Scientist: The target is a DUF1840 domain-containing protein from Alcaligenaceae: MLVVFHSKAAAEVLMFSKHALPILKAAGKPYTDTLPERGVITRDQLDAAIKGIEQAIASDTESEFPDDHNDNNDSKEHPIAQPVSFRRRAFPLLAMLRLSREHDADVIWEPAPTW

The starting antibody Fv, numbered sequentially along each chain, is: VH: EVQLVQSGAEVKKPGSSVKVSCKASGYTFNRYAISWVRQAPGQGLEWMGVILPLYGEANYAQKFQGRVTITADESTSTAYMELSSLRSEDTAVYYCARGLGRFSLRFAYWGQGTLVTVSS VL: NFMLTQPHSVSESPGKTVTISCTRSSGSDLKLNAQWYQQRPGSAPTTVIYENNKRPSGVPDRFSGSIDSSSNSASLTISGLKTEDEADYYCQSSDDKSYYAVFGGGTKLTVL

This is the structural model for those sequences.
Amino acid sequence: MLVVFHSKAAAEVLMFSKHALPILKAAGKPYTDTLPERGVITRDQLDAAIKGIEQAIASDTESEFPDDHNDNNDSKEHPIAQPVSFRRRAFPLLAMLRLSREHDADVIWEPAPTW
Amino acid sequence: EVQLVQSGAEVKKPGSSVKVSCKASGYTFNRYAISWVRQAPGQGLEWMGVILPLYGEANYAQKFQGRVTITADESTSTAYMELSSLRSEDTAVYYCARGLGRFSLRFAYWGQGTLVTVSS
Amino acid sequence: NFMLTQPHSVSESPGKTVTISCTRSSGSDLKLNAQWYQQRPGSAPTTVIYENNKRPSGVPDRFSGSIDSSSNSASLTISGLKTEDEADYYCQSSDDKSYYAVFGGGTKLTVL
Repeated sequence: MLVVFHSKAAAEVLMFSKHALPILKAAGKPYTDTLPERGVITRDQLDAAIKGIEQAIASDTESEFPDDHNDNNDSKEHPIAQPVSFRRRAFPLLAMLRLSREHDADVIWEPAPTW
Repeated sequence: EVQLVQSGAEVKKPGSSVKVSCKASGYTFNRYAISWVRQAPGQGLEWMGVILPLYGEANYAQKFQGRVTITADESTSTAYMELSSLRSEDTAVYYCARGLGRFSLRFAYWGQGTLVTVSS
Repeated sequence: NFMLTQPHSVSESPGKTVTISCTRSSGSDLKLNAQWYQQRPGSAPTTVIYENNKRPSGVPDRFSGSIDSSSNSASLTISGLKTEDEADYYCQSSDDKSYYAVFGGGTKLTVL
């Protein structure tokens, strides 16, 4: 499923729910196998959510990624099949959370309008 | 006026790769999904995949998973489809297409098509 | 993934009505959402029906679409058939939840 994240403080962020799930788990959500189609990170939850995601990014970069310094967007040995890292997927949502904290705003998500 | 203008025809050898471009105009490029659809000579339309340019998220038809890469360059308002390990059955006209809605797979706008011929 | 099945060809006389069927396989539980594209030789497809029964601006009202949930099918109906309607017609649907599209095999319409 394609989901969209909204905040009055930031431009929207789109993500497949399978990629959003591990980020929201890192943010402190109690989800296990399935992302709810809709949800919220309230302004009171933003500090903990940001910290959780930052810690997950730090753990991911410690996991021995290739030394050639290319992210998942170019010149790897397998350019067609190269996976997108957790850090790279998480960064746009982390930026939204930081702006939302700065402006005392909630973050919500819902199914993207694919119609 | 929404327009999708594709790169010119290509002749490729088996085992090589091709990268077809689709330059968009008349709308905010990064706000809309772009799909790629192919049509072999005398055959039907076949959906290959879609890109969300703003986010770099792509989804591929299972048949092409591992051989196709769809990308976008926001600075030039251009989407790309790269197909690797080409075979003769990959000879087709390749289209880019955009939906009416931002993430819609209900196509309203089509590029003119790009003929890719795979032969020795 | 699901499949869409169309008749390979249909023919009818000018002024008559033709209906082109499109049947979805049992591989999807989602409500059918059907698009129809017209393709003339050497040209890119153009949309004649979207969202089961809606016409884009500029498409004549003699083009109509419908669905039948009991048979898991969509239909394109062209009334007042004109020689210019001779083309290939493709149905298409999507799984909006899993975010992929599928085309039918296409139907060649001959206007005799």

Colleague: All structures and outcomes here are computed predictions, untested by experiment.

Scientist: Say whether light D96I, in CDR-L3, raises predicted binding.

Colleague: It doesn't; predicted binding is about flat, so the starting design remains our template. Aspartate and isoleucine both rest against target T114. The variant adds hydrogen bonds from its own backbone to T114 and from heavy R106 to the backbone of target W115, but loses the one between heavy E57 and target H19. These shifts may cancel out.

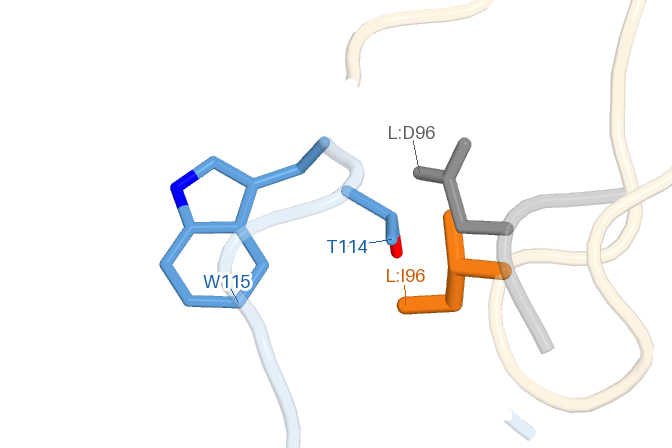
Light D96I beside target T114 and W115, with the old side chain gray, the new one orange and target residues blue. The close-ups each come from a single predicted structure, whose polar contacts are dashed; only those that persist from model to model count as bonds in the text.

Scientist: Tell me whether heavy R106K, in CDR-H3, improves the modelled affinity.

Colleague: No, modelled affinity drops, and the template keeps arginine. Heavy R106 lies against target W115, whereas the lysine variant cannot be placed reliably. Both residues are positive, so charge alone seems insufficient. Arginine's flat guanidinium group may suit the indole ring better than lysine's small amine.

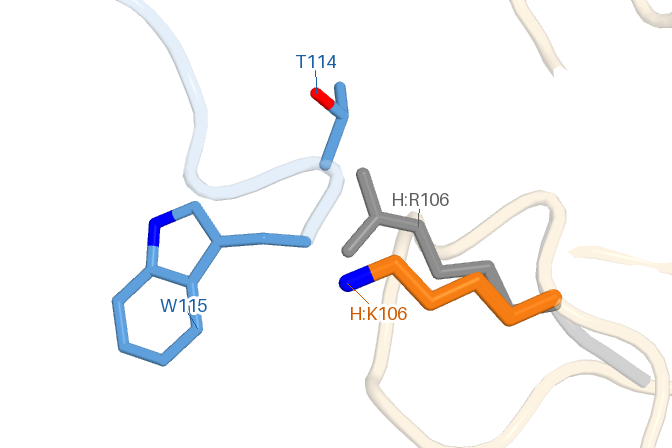
Heavy R106K with target T114 and W115.

Scientist: Does heavy F103L, in the same loop, improve predicted binding?

Colleague: Yes, the prediction improves, and the change enters the template. Phenylalanine touches target L2, L14, A112, P113 and T114, and leucine keeps all but A112. Meanwhile, heavy E57 gains contact with target M15 and a hydrogen bond to the backbone of target F16. A smaller hydrophobic residue may fill this patch while letting the neighbouring loop settle closer.

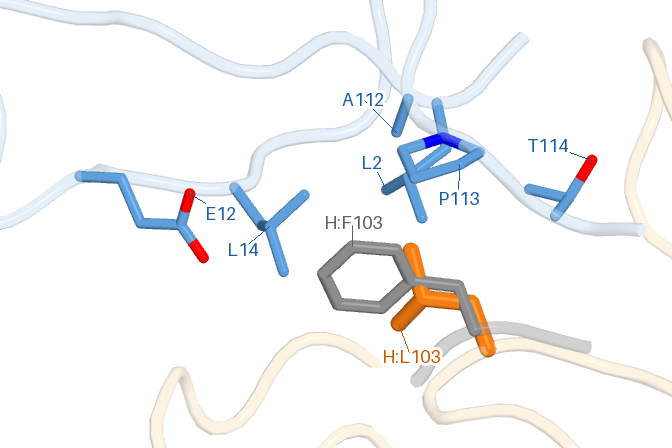
Heavy F103L among target L2, E12, L14, A112, P113 and T114.

Scientist: Which direction does the computed affinity move with heavy Y55F, in CDR-H2?

Colleague: Upward in the prediction, so the template takes this change too. The ring stays on target V13 and L14 and now reaches P92, while heavy L52 also meets target L14. These neighbours are nonpolar, so removing the hydroxyl plausibly spares the cost of drawing a polar group out of water.

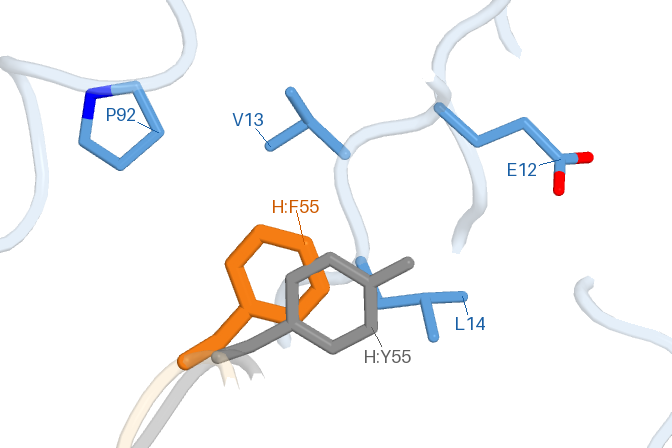
Heavy Y55F near target E12, V13, L14 and P92.

Scientist: Say whether heavy L52F, also in CDR-H2, is expected to raise binding.

Colleague: It isn't; expected binding falls sharply, and leucine stays. Leucine contacts target L2 and L14, and phenylalanine adds F16. Elsewhere, light K97 gains a backbone hydrogen bond with target M1, but light Y99 leaves target L2 and the light D96 backbone loses its hydrogen bond to target T114. The larger ring may crowd a surface that both chains share.

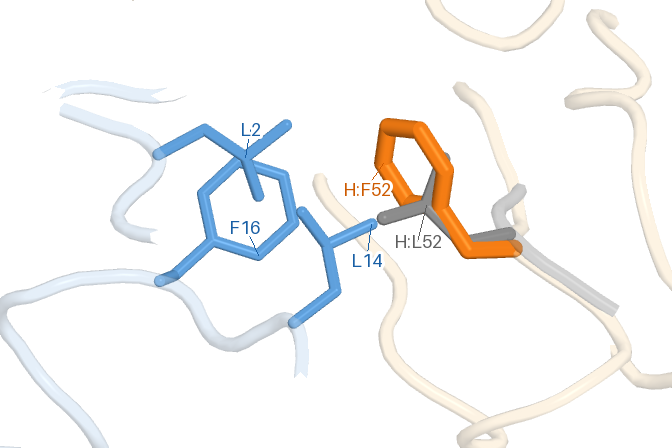
Heavy L52F with target L2, L14 and F16.

Scientist: Can you tell me whether heavy E57M, further along that loop, improves affinity?

Colleague: No, predicted affinity drops a long way, so the template keeps glutamate. It forms a salt bridge with target R89, hydrogen bonds to H19 and the F16 backbone, and touches M15. Methionine cannot replace those polar interactions and instead lies against target L2, L14 and F16. Heavy L52 and L103 both lose target L2, suggesting that methionine competes for an occupied patch. New contacts from heavy F55 and light K97 apparently don't compensate.

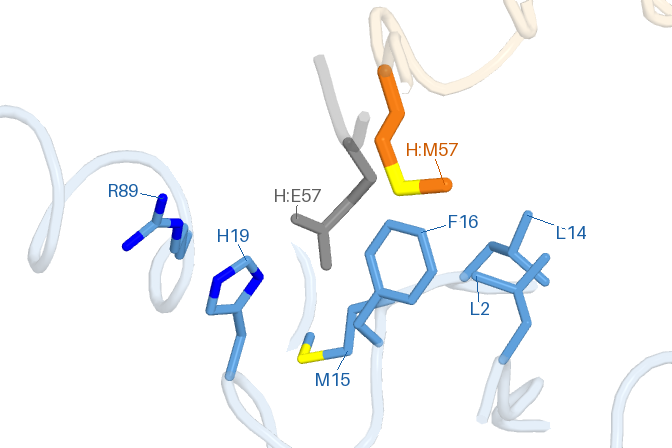
Heavy E57M among target L2, L14, M15, F16, H19 and R89.

Scientist: Does heavy G101R, in CDR-H3, improve binding to the target?

Colleague: Yes, modelled binding strengthens, and arginine joins the template. Glycine makes no lasting contact, whereas arginine hydrogen bonds to the backbone of target W115. Heavy S104 now bonds to that backbone too. W115 ends the target sequence, and a long, positive donor may help hold this tail against the loop.

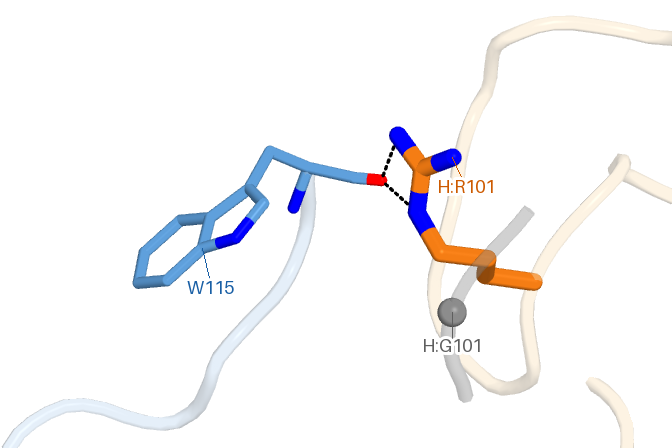
Heavy G101R beside target W115.

Scientist: Which way does affinity move with light S98E, in CDR-L3?

Colleague: Steeply downward in the prediction, so serine stays. It has no consistent contact with the target, and the glutamate variant gives no trustworthy binding arrangement, so the contacts don't explain the loss. Added bulk or negative charge might disturb the loop, but that is conjecture.

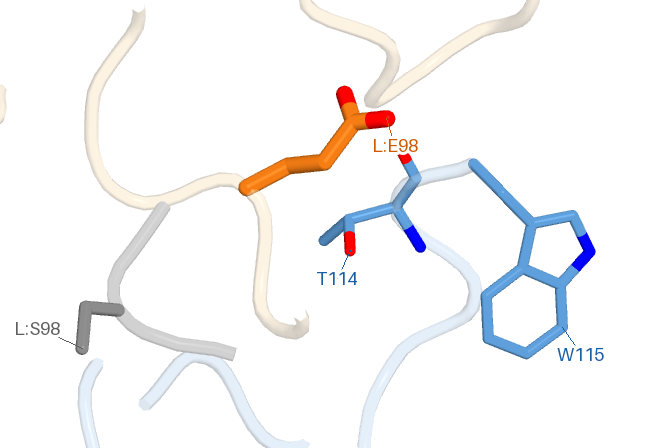
Light S98E laid onto the template's pose, with target T114 and W115.

Scientist: Say whether heavy F55Y, restoring the CDR-H2 tyrosine, raises binding in this template.

Colleague: It doesn't; it lowers predicted binding, and phenylalanine is retained. Either ring contacts target V13 and L14, and tyrosine adds a hydrogen bond to the backbone of target E12. That bond may not repay the cost of taking water away from the hydroxyl. Both steps at this position therefore point to the same preference.

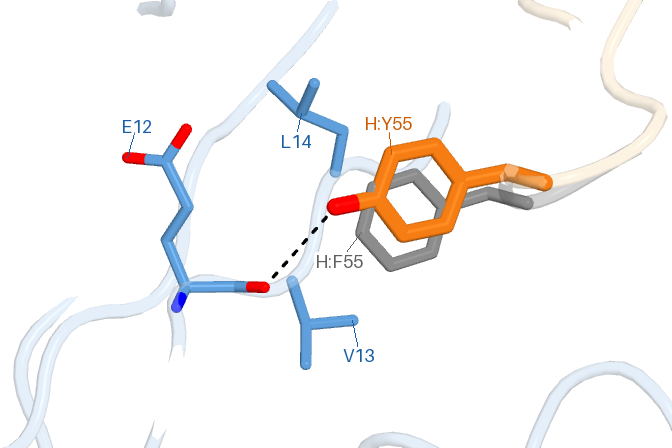
Heavy F55Y next to target E12, V13 and L14.

Scientist: Tell me whether heavy R106Y, in CDR-H3, improves affinity.

Colleague: No, computed affinity drops heavily, and the template is unchanged. Tyrosine only grazes target W115, where arginine sits against it. Heavy R101 and S104 also lose their hydrogen bonds to the W115 backbone, although heavy F55 picks up target P92. Arginine seems to position the tryptophan for its neighbours in a way this aromatic ring does not.

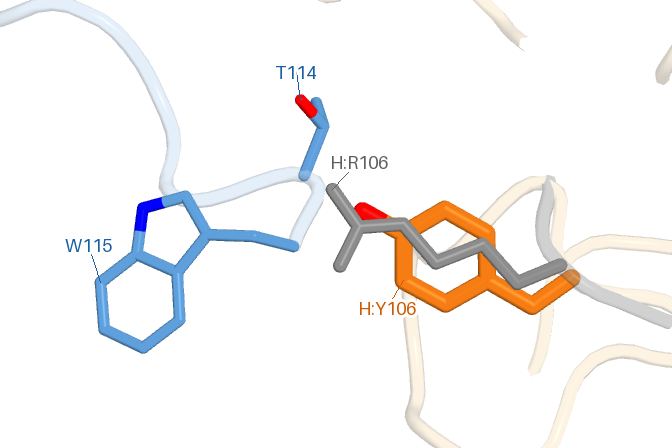
Heavy R106Y with target T114 and W115.

Scientist: Does heavy R106G improve binding?

Colleague: No, it makes predicted binding much worse, so arginine stays again. Without a side chain, the position loses its hold on target W115. The same heavy R101 and S104 bonds disappear, and heavy L103 leaves target P113, while light K97 gains a backbone bond to target M1. Together with lysine and tyrosine, this suggests the site favors arginine's combination of reach, flatness and charge.

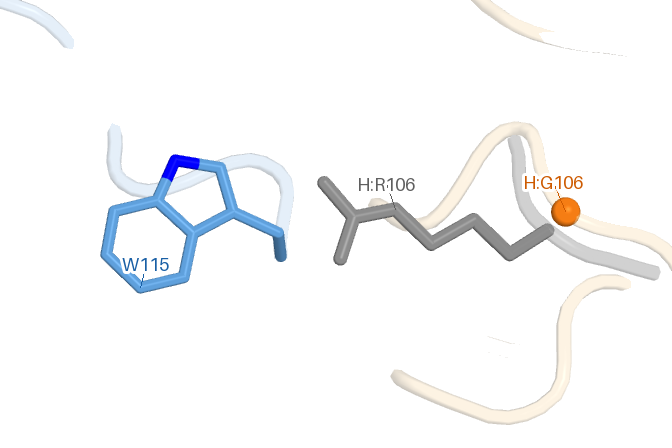
Heavy R106G beside target W115.

Scientist: Which direction does affinity take with light Y99N, in CDR-L3?

Colleague: Modelled affinity goes far down, and the template keeps tyrosine. Its ring spans target L2, F16 and T114, linking the hydrophobic strands to the tail. The asparagine complex is too uncertain to read, but a short polar side chain probably cannot cover that surface.

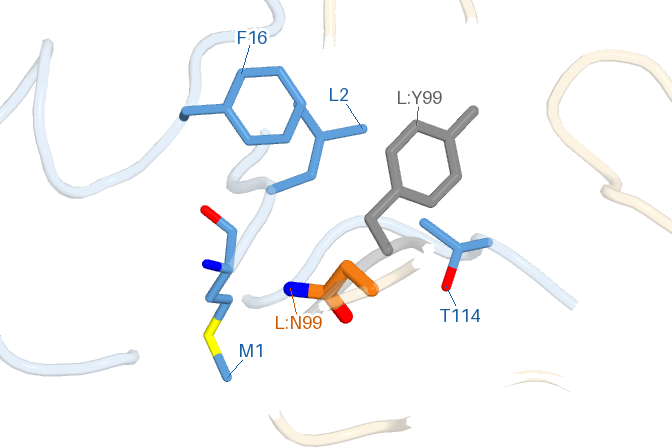
Light Y99N laid onto the template's pose, with target M1, L2, F16 and T114.

Scientist: Say whether heavy S104G, in CDR-H3, raises binding.

Colleague: It doesn't; expected binding is much lower, so serine remains. Serine hydrogen bonds to the backbone of target W115, while glycine merely brushes T114 and W115. Heavy R101 gains contact with that tryptophan, but heavy F55 loses target V13, and heavy E57 loses target M15 and its bond to the F16 backbone. Glycine may loosen the loop enough to shift the wider interface.

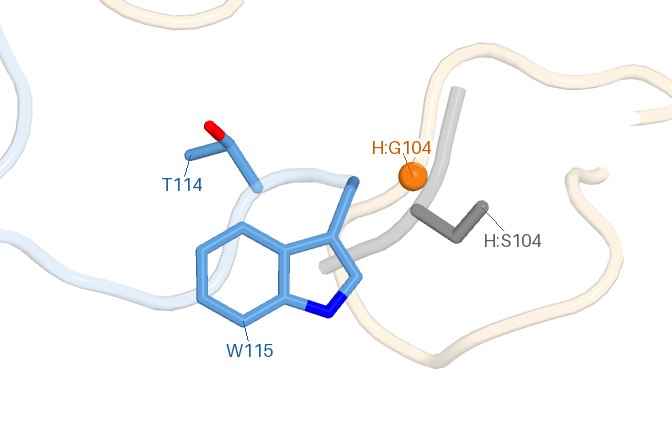
Heavy S104G near target T114 and W115.

Scientist: Can you tell me whether heavy N59Y, in CDR-H2, improves affinity?

Colleague: No, predicted affinity falls greatly, and asparagine is kept. It sits against target F16. Tyrosine might seem a natural partner for that ring, but the variant has no dependable placement on the target. There may be too little room, though no contacts confirm that.

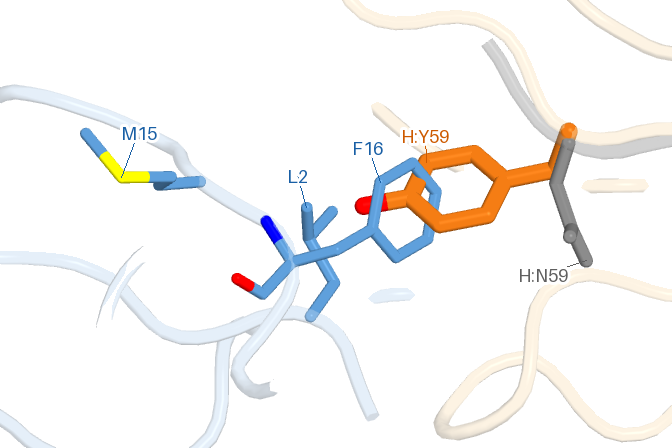
Heavy N59Y laid onto the template's pose, with target L2, M15 and F16.

Scientist: Which design ranks highest overall?

Colleague: The template carrying heavy Y55F, G101R and F103L. It is predicted to bind far better than the start, and its interface is modelled with confidence. Its sequence is: VH: EVQLVQSGAEVKKPGSSVKVSCKASGYTFNRYAISWVRQAPGQGLEWMGVILPLFGEANYAQKFQGRVTITADESTSTAYMELSSLRSEDTAVYYCARGLRRLSLRFAYWGQGTLVTVSS VL: NFMLTQPHSVSESPGKTVTISCTRSSGSDLKLNAQWYQQRPGSAPTTVIYENNKRPSGVPDRFSGSIDSSSNSASLTISGLKTEDEADYYCQSSDDKSYYAVFGGGTKLTVL

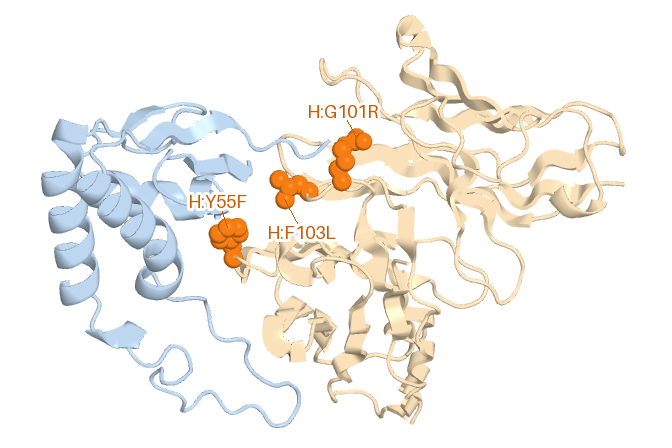
The whole final complex, with the target pale blue, the binder pale orange and side chains that differ from the start as orange spheres.

Scientist: What does this target want from a binder?

Colleague: The predictions favor closely fitted hydrophobic cover for target L2, V13, L14 and F16: leucines at heavy 52 and 103, phenylalanine at heavy 55 and tyrosine at light 99. Beside that patch, they favor glutamate at heavy 57, facing target H19 and R89. At target W115, they favor heavy R106 against the residue, with heavy R101 and S104 bonding to its backbone. Modelled salt bridges also join heavy R102 to target E12 and light K97 to target E37, though no step tests them.

Light 96 tolerates isoleucine, but the predictions argue against larger rings at heavy 52, 59 and 103, a hydroxyl at heavy 55, glutamate at light 98, and trimming heavy S104 or light Y99. They also discourage trading away heavy E57 or R106. An added contact is worth judging by what its neighbours keep or lose.